# Nanobody substitutions at the surface of a SAM-dependent methyltransferase

The target was a SAM-dependent methyltransferase from Sphingomonadales. The site consisted of short strand segments with surrounding loops and nearby helices, where small hydrophobic side chains lay among charged ones.

Target sequence: MHYPYIAPAGIVWMAPATSGWGTLVQGAQDRAEKDRRWPAMLRKLKGLRKRGRRAIRIVDADCGAGELLMHAVRRAREMGFVAIEGRGIDADPHLIASARRAAARHGDPAIGLVFEQDDMDKVLREEAEYPADLLLCPASDTDARELKALARTAADTVLWDRKSKPERGS

Starting nanobody (VHH) sequence: EVQLLESGGGEVQPGGSLRLSCAASGITISRLFMHWYRQAPGKQREWVSTILRSGFTNYAESVKGRFTISRDNAKNTLYLQMSSLRAEDTAVYYCAREWFGRGPGVVWGQGTLVTVKP

In silico complex, binder last:
């Protein structure tokens, strides 16, 4: 099978998750919910469910160790989405290795997670062919008009981090 | 316009197999979340299976291990391979396409009837 966005062999499913997986990693939940984008992420997910959506795709273009994305897909599952894709990228291979280890403890058949070391611009071009529902972006390193335009084509809703890079300032 | 046309339904004995097809036009199914649903007489439509854009698949517990969703991108066609069929699998089966962003939510096909004789 050769589809764009086919997850590498690294989609990891553990034994079916018991309820409360997030409660076993309370610190990571707390950190994810402190992200300033979290309220808007929840509003997006709830809005999609109210409109009858049963499937969702979330891309995190600066995912770090994956805590925010993993928490988001879990909350989407709790809201009743039955098919959830999460794609996280980061330039730091150590963060990606950590994200993959954390994802290996997930066991929900409704959730497909992929974490990759990759170039943000390349991934956004791939996603632009069929936009995701939600894209999480770091603050722009430059005020690049092309990057912002590309991000808008890659997802229906784009949420930019305000504090992860010096150039965003305020 | 988007059109979804199911076929391959029919009558089968318990333990038997059928392959359902859903030919799509007006959309490229490899770029979408595609679903199978079913509706037994007198019951609400229930979710059966989904194939994600990535190719990852998911199934309702009642069909897991017996049904396989797949797609052929060259033919723009979604499939449901059903095996070990049971009387409770008797239903009209629908393929469905989930709309991204703004839209009506789900686009349905016309359905194809599967009857598993007691």
């Amino acid at each position: 099978m050769h589809y764009p966005y086919i997850a590498p062999a690294g989609i990891v499913w553990m034994a079916p998750a018991t309820s409360g997986w997030g409660t076993l990693v309370q610190g990571a939940q707390d950190r994810a919910e402190k992200d300033r984008r979290w309220p808007a992420m929840l509003r997006k997910l709830k809005g999609l469910r109210k409109r009858g959506r049963r499937a969702i795709r979330i891309v995190d273009a600066d995912c770090g160790a994956g805590e925010l994305l993993m928490h988001a897909v879990r909350r989407a599952r709790e809201m009743g989405f039955v098919a959830i894709e999460g794609r996280g990228i980061d330039a730091d291979p150590h963060l990606i290795a950590s994200a993959r280890r954390a994802a290996a403890r997930h066991g929900d058949p409704a959730i497909g997670l992929v974490f990759e070391q990759d170039d943000m611009d390349k991934v956004l071009r791939e996603e632009a062919e069929y936009p995701a529902d939600l894209l999480l972006c770091p603050a722009s390193d430059t005020d690049a008009r092309e990057l912002k335009a590309l991000a808008r084509t890659a997802a229906d809703t784009v949420l930019w981090d305000r504090k992860s890079k010096p150039e965003r300032g305020s | 316009e988007v059109q979804l046309l199911e076929s391959g339904g029919g009558e089968v004995q318990p333990g038997g197999s059928l392959r359902l097809s859903c030919a799509a036009s007006g959309i490229t199914i490899s770029r979408l979340f595609m679903h199978w649903y079913r509706q037994a007489p007198g019951k609400q439509r229930e979710w059966v299976s989904t194939i994600l854009r990535s190719g990852f698949t998911n199934y309702a517990e009642s069909v897991k291990g017996r049904f396989t969703i797949s797609r052929d991108n060259a033919k723009n066609t979604l499939y449901l391979q059903m095996s070990s069929l049971r009387a409770e699998d008797t239903a009209v089966y629908y393929c469905a396409r989930e709309w991204f962003g703004r839209g009506p939510g789900v686009v349905w096909g016309q359905g194809t009837l599967v009857t598993v004789k007691p």

All structures were predicted, and binding outcomes were computed from their interfaces rather than measured. A script chose the substitutions, and each candidate was made from and compared with the incumbent, the best design up to that point. Residues were numbered sequentially along each chain, not by an antibody convention.

## The CDR loops around the target strands

Candidate 1 combined L52N in CDR2 with V106I in CDR3, and its interface was predicted to be neither stronger nor weaker. Binder Leu52 had rested on target Ala83, whereas asparagine lay against target Glu85 and hydrogen-bonded to it, perhaps an even trade of nonpolar for polar contact. Binder position 106 had no lasting contact with either side chain. The starting design remained the incumbent.

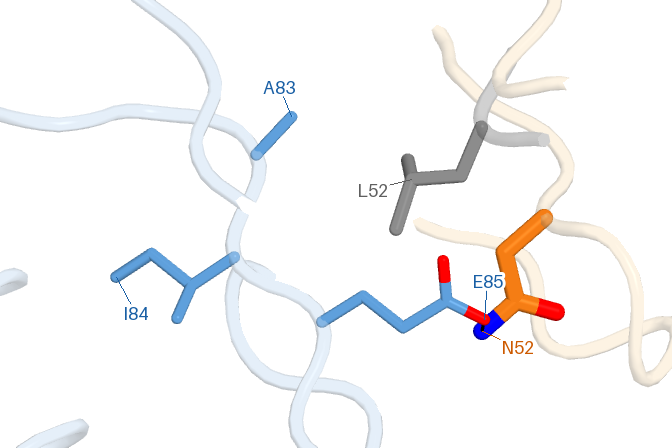
L52N is shown beside target Ala83, Ile84 and Glu85, with the old side chain gray, the new one orange and target residues blue. Each close-up shows one of several predicted models, with close polar atoms joined by dashes; the discussion ignores those that don't recur across predictions.

Candidate 2, with L32Y in CDR1 and W99G in CDR3, was computationally classed as strongly affinity-enhancing. Binder Tyr32 only grazed target Tyr130, against which leucine had packed. Binder Gly99 kept the backbone hydrogen bond to target Arg53, and the adjacent binder Phe100 gained contact with target Pro131. Removing the bulky tryptophan may have let CDR3 settle, but neither substitution was tested alone. Both were carried forward.

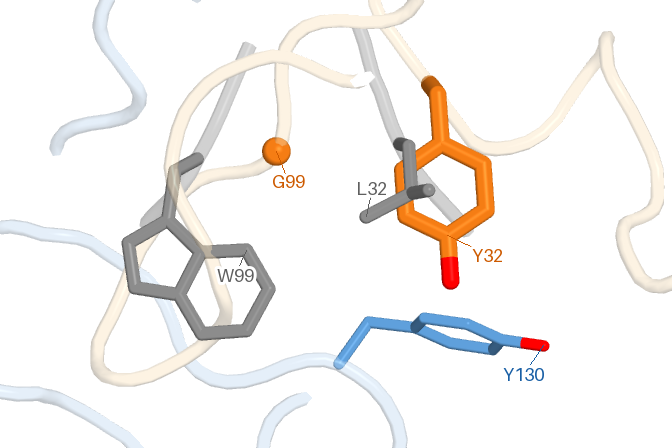
W99G and L32Y are shown with target Tyr130.

Candidate 3 carried H35E in CDR1, and modelled binding moved sharply downward. Binder His35 had lightly touched target Arg54, Ala55 and Val82, while glutamate found no stable partner. Binder Arg53 also lost its packing and backbone hydrogen bond with target Glu85. An unpaired carboxylate was probably costly beside this partly nonpolar patch, and histidine was kept.

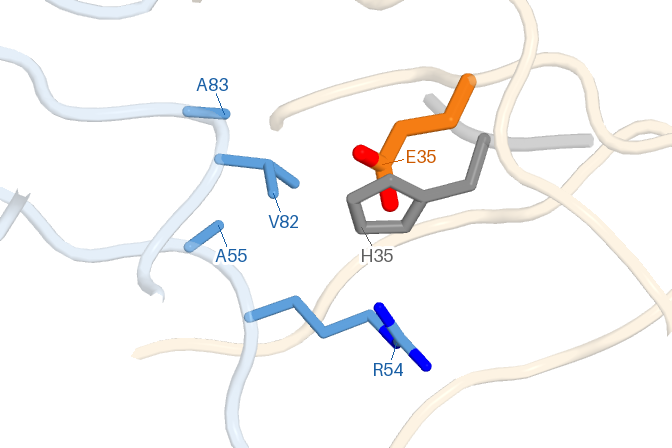
H35E is shown with target Arg54, Ala55, Val82 and Ala83.

Under the CDR2 substitutions R53D and N58E, the predicted interface of candidate 4 became far weaker. Binder Arg53 had formed a salt bridge with target Glu85, and aspartate put a like charge there instead. Binder Glu58 paired with target Arg77 but lacked asparagine's hydrogen bond to the backbone of target Val82, and the binder shifted on the site. Charge reversal was a plausible cause, although the two effects could not be separated. Neither substitution was retained.

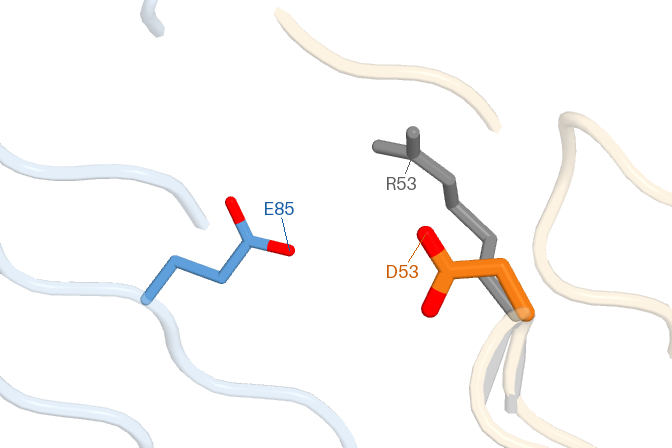
R53D is shown near target Glu85, with the earlier binder superposed on the candidate's pose.

Candidate 5 paired Y32P with L52K and was predicted to be affinity-reducing. Binder Pro32 packed against target Tyr130. Binder Lys52 kept leucine's contact with target Ala83, reached target Glu85 and hydrogen-bonded to the backbone of target Pro109, while binder Arg53 stopped packing against that glutamate. These mostly added contacts did not readily explain the decline, and the incumbent stood.

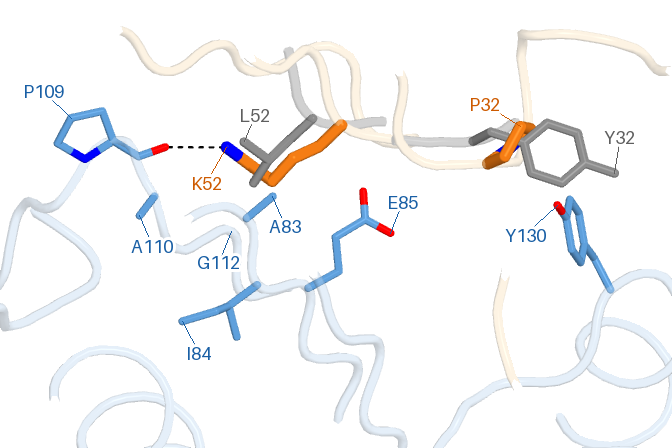
L52K and Y32P are shown with target residues including Ala83, Glu85, Pro109 and Tyr130.

## CDR3 and the neighbouring target loops

Candidate 6 carried P104G, and computed binding moved upward. Binder Pro104 had made no persistent target contact, and glycine only brushed target Arg53. Elsewhere, binder Phe56 gained packing against target Trp13, and binder Arg31 lost a hydrogen bond to target Tyr130. With so little direct contact, the benefit may have come from freeing the loop of proline's backbone constraint. This candidate became the incumbent.

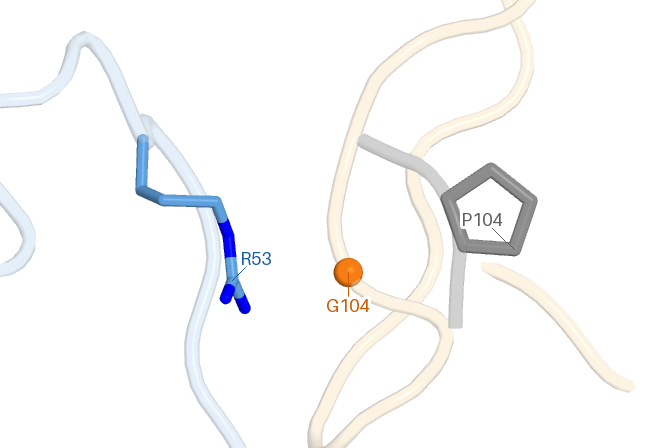
P104G is shown near target Arg53, with the earlier binder superposed on the candidate's pose.

With R102M, the interface of candidate 7 was expected to be much weaker. Binder Arg102 had hydrogen-bonded to the backbone of target Arg152 and Ala155 while lying against target Asp156. Methionine preserved only the packing. A long side chain alone therefore seemed insufficient without arginine's hydrogen-bond donors and positive charge, and arginine was kept.

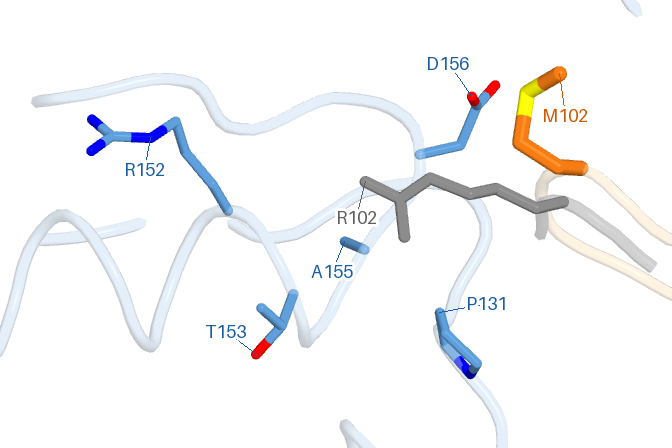
R102M is shown with target Pro131, Arg152, Thr153, Ala155 and Asp156.

Candidate 8, G101K, was classed by prediction as strongly affinity-reducing. The backbone of binder Gly101 had hydrogen-bonded to target Asp133. Lysine lost this bond and merely skimmed target Asp156. The binder also moved, and its Phe100 left target Arg57 and Tyr130. Despite the acidic surroundings, there appeared to be little room for a long basic side chain, and the substitution was dropped.

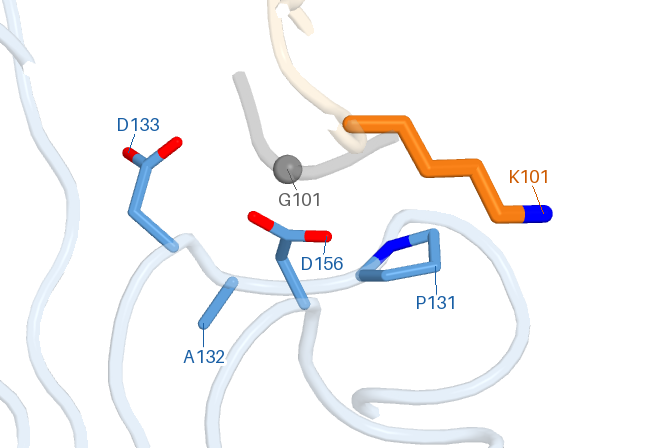
G101K is shown with target Pro131, Ala132, Asp133 and Asp156.

Candidate 9 carried G101Y, and predicted binding fell steeply. Binder Tyr101 packed against target Asp156, but the backbone bond to target Asp133 disappeared, as did the packing of binder Arg102 against target Asp156. Two chemically different replacements had thus cost the same bond, suggesting that glycine's small size or backbone freedom was what mattered. Glycine stayed.

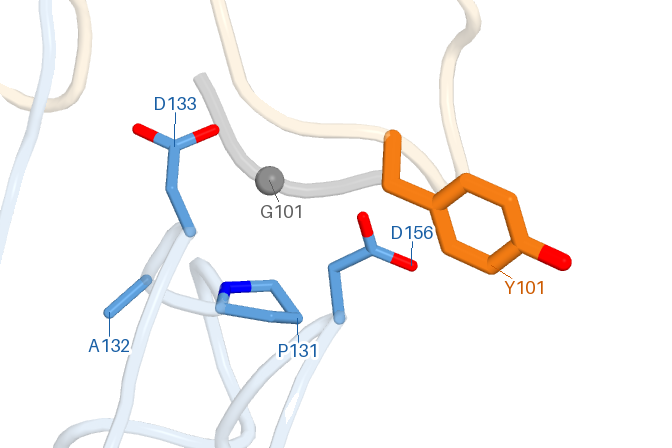
G101Y is shown with target Pro131, Ala132, Asp133 and Asp156.

## CDR1 and CDR2 opposite target Tyr130 and Glu85

Under R31Q, the modelled interface of candidate 10 was about as strong as the incumbent's. Binder Gln31 lay against target Tyr130 as arginine had. Both side chains have methylene groups that can rest on an aromatic ring, so the positive charge appeared dispensable here. The incumbent was unchanged.

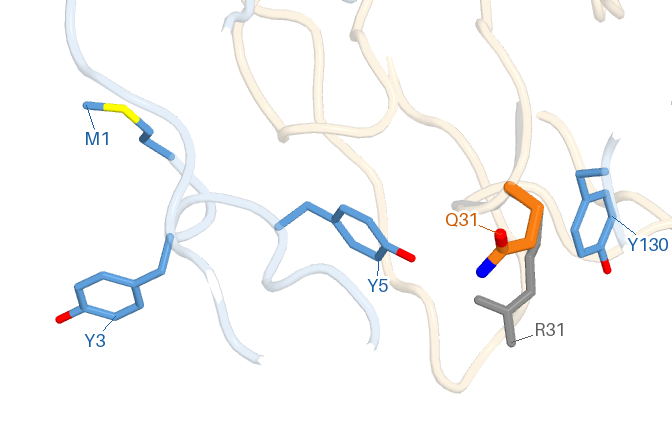
R31Q is shown with target Met1, Tyr3, Tyr5 and Tyr130.

Candidate 11 combined R31Q with R53S and was computed to be strongly affinity-reducing. Binder Gln31 again touched target Tyr130. Binder Ser53 hydrogen-bonded to target Glu85 but lacked arginine's salt bridge and packing. Because R31Q alone had been neutral, R53S was the likely cause, implying that a short neutral donor could not replace the charged pair. Neither substitution was kept.

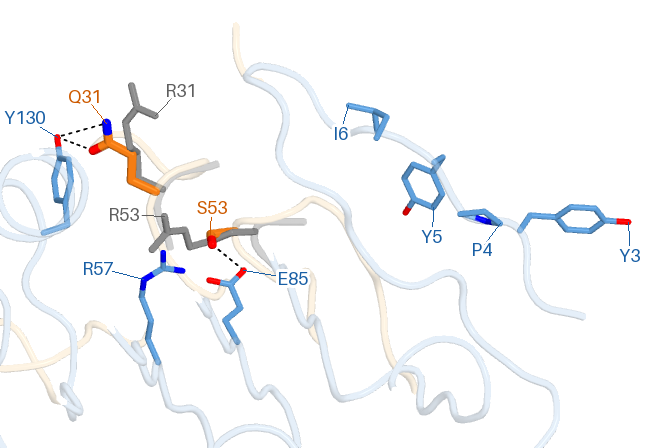
R53S and R31Q are shown with target residues including Tyr5, Arg57, Glu85 and Tyr130.

Candidate 12 carried F33V in CDR1, and modelled binding rose. Binder Phe33 had spanned target Ala55, Ile56, Ala83 and Glu85, whereas valine touched only the alanines. Binder Phe100 now reached target Ala55 and Ile56, and binder Thr50 met target Val82. The smaller residue may have made room for the CDR3 ring, outweighing contacts lost by binder Tyr32 and Arg53. F33V was carried forward.

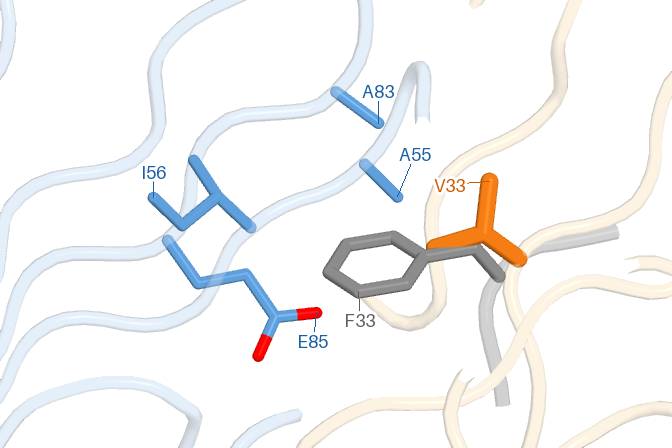
F33V is shown with target Ala55, Ile56, Ala83 and Glu85.

## CDR2 and CDR3 opposite target Val82 and Asp133

With N58Y and G101K, the predicted interface of candidate 13 became far weaker. In the incumbent, binder Asn58 hydrogen-bonded to the backbone of target Val82, and the backbone of binder Gly101 bonded to target Asp133. The candidate could not be placed reliably on the target, so its contacts were unknown. G101K had already been unfavorable alone, leaving the effect of N58Y unresolved. Both were discarded.

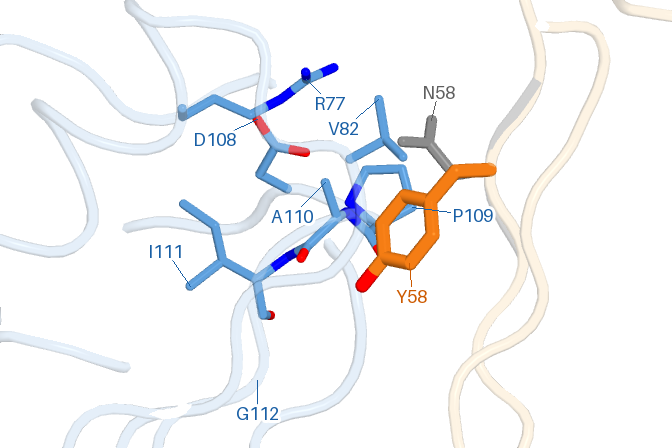
N58Y is shown near target Arg77, Val82, Pro109 and Ala110, with the candidate superposed on the earlier design's pose.

Candidate 14, F100D, was predicted to be strongly affinity-reducing. Binder Phe100 had packed across target Ala55, Ile56, Arg57, Glu85 and Asp133. Aspartate made only glancing contact with target Arg53, Pro131 and Asp133, and binder Gly101 exchanged its bond to target Asp133 for backbone bonds to target Pro131 and Asp156. The loss probably reflected removal of a broad nonpolar surface, perhaps compounded by adding a negative charge near acidic residues. Phenylalanine was retained.

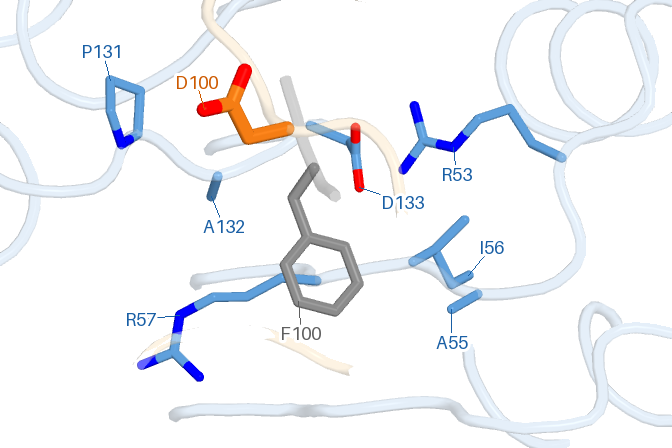
F100D is shown with target residues including Ala55, Ile56, Arg57 and Asp133.

Candidate 15 combined N58I with F100R, and computed binding moved far downward. No trustworthy arrangement of the complex emerged, so new contacts could not be assigned. Isoleucine lacked the amide with which binder Asn58 had bonded to target Val82, and arginine would have put a charge where binder Phe100 had covered target Ala55 and Ile56. Either could have been responsible, and the incumbent stood.

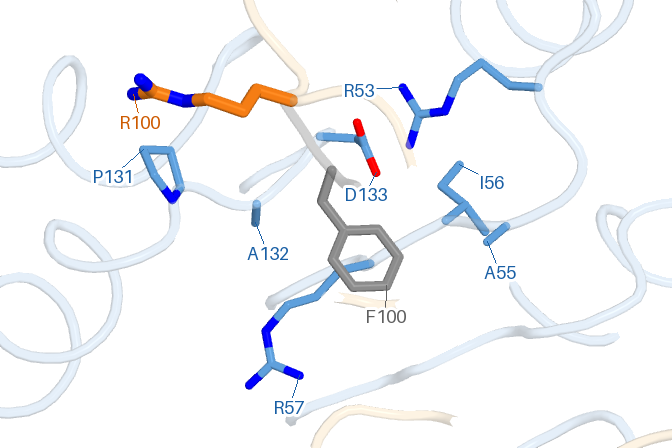
F100R is shown with target residues including Ala55, Ile56, Arg57 and Asp133.

## The arginines of CDR1 and CDR2

Under R31N, the interface of candidate 16 was predicted to be neither stronger nor weaker. Binder Asn31 reproduced both the packing and the hydrogen bond that arginine made with target Tyr130 in this incumbent. Together with R31Q, this suggested that a neutral amide served about as well as arginine. The incumbent was kept.

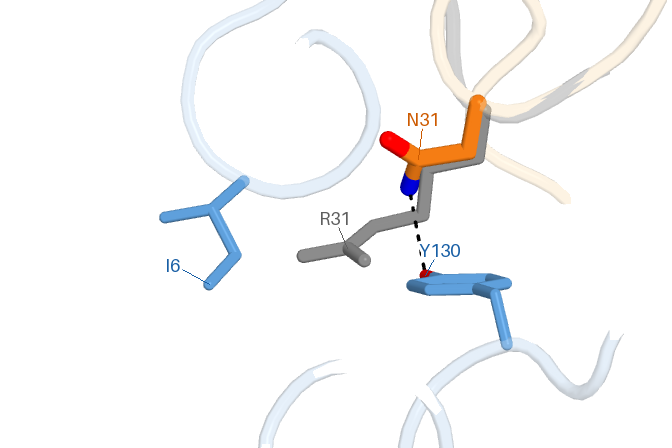
R31N is shown with target Ile6 and Tyr130.

Candidate 17 carried R53Q, and modelled binding dropped sharply. Binder Arg53 had formed a salt bridge with target Glu85 despite lying near the like charge of target Arg57. Glutamine removed that repulsion but scarcely reached target Tyr5 and Glu85. This single substitution agreed with the aspartate and serine candidates, suggesting that the salt bridge outweighed the nearby repulsion. Arginine was retained.

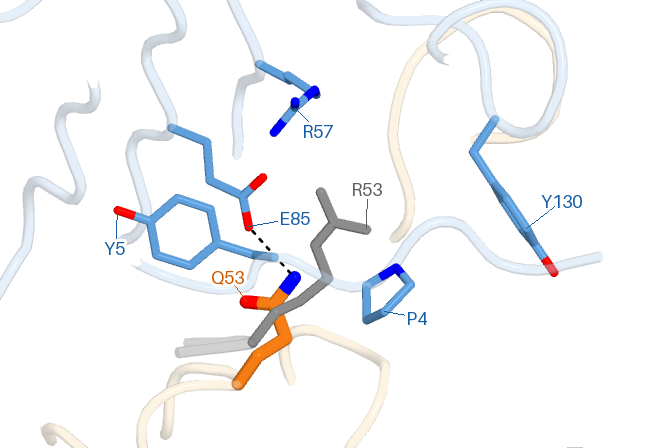
R53Q is shown with target Pro4, Tyr5, Arg57, Glu85 and Tyr130.

## The interface as a whole

Candidate 12 was the best design overall, carrying L32Y, F33V, W99G and P104G. Its interface was modelled with confidence, and its predicted binding ranked far above that of the starting design.

Final nanobody sequence: EVQLLESGGGEVQPGGSLRLSCAASGITISRYVMHWYRQAPGKQREWVSTILRSGFTNYAESVKGRFTISRDNAKNTLYLQMSSLRAEDTAVYYCAREGFGRGGGVVWGQGTLVTVKP

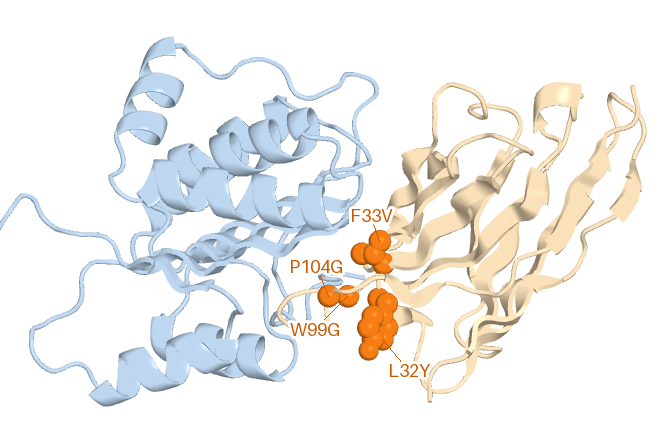
The whole final complex is shown with the target pale blue, the binder pale orange and side chains differing from the start as orange spheres.

The predictions favored an interface carried largely by CDR3. Binder Phe100 supplied an aromatic surface over target Ala55, Ile56 and Arg57, binder Gly101 presented its backbone to target Asp133, and binder Arg102 offered a positive charge to target Asp156. Binder Glu98, which was never varied, paired with target Arg53 and bonded to the backbone of target Arg54 and Ala55. Glycine was preferred to proline at binder position 104, while binder Gly99 was supported only jointly with Tyr32.

Outside CDR3, the predictions favored a small hydrophobic side chain at binder position 33, histidine over glutamate at 35, and arginine at 53 to pair with target Glu85. Binder Asn58 bonded to the backbone of target Val82, although its contribution was never isolated, and binder position 31 tolerated either amide. The predictions argued against acidic residues at binder positions 35 and 100, large side chains at 101, and loss of the arginines at 53 and 102, even when a replacement gained other contacts.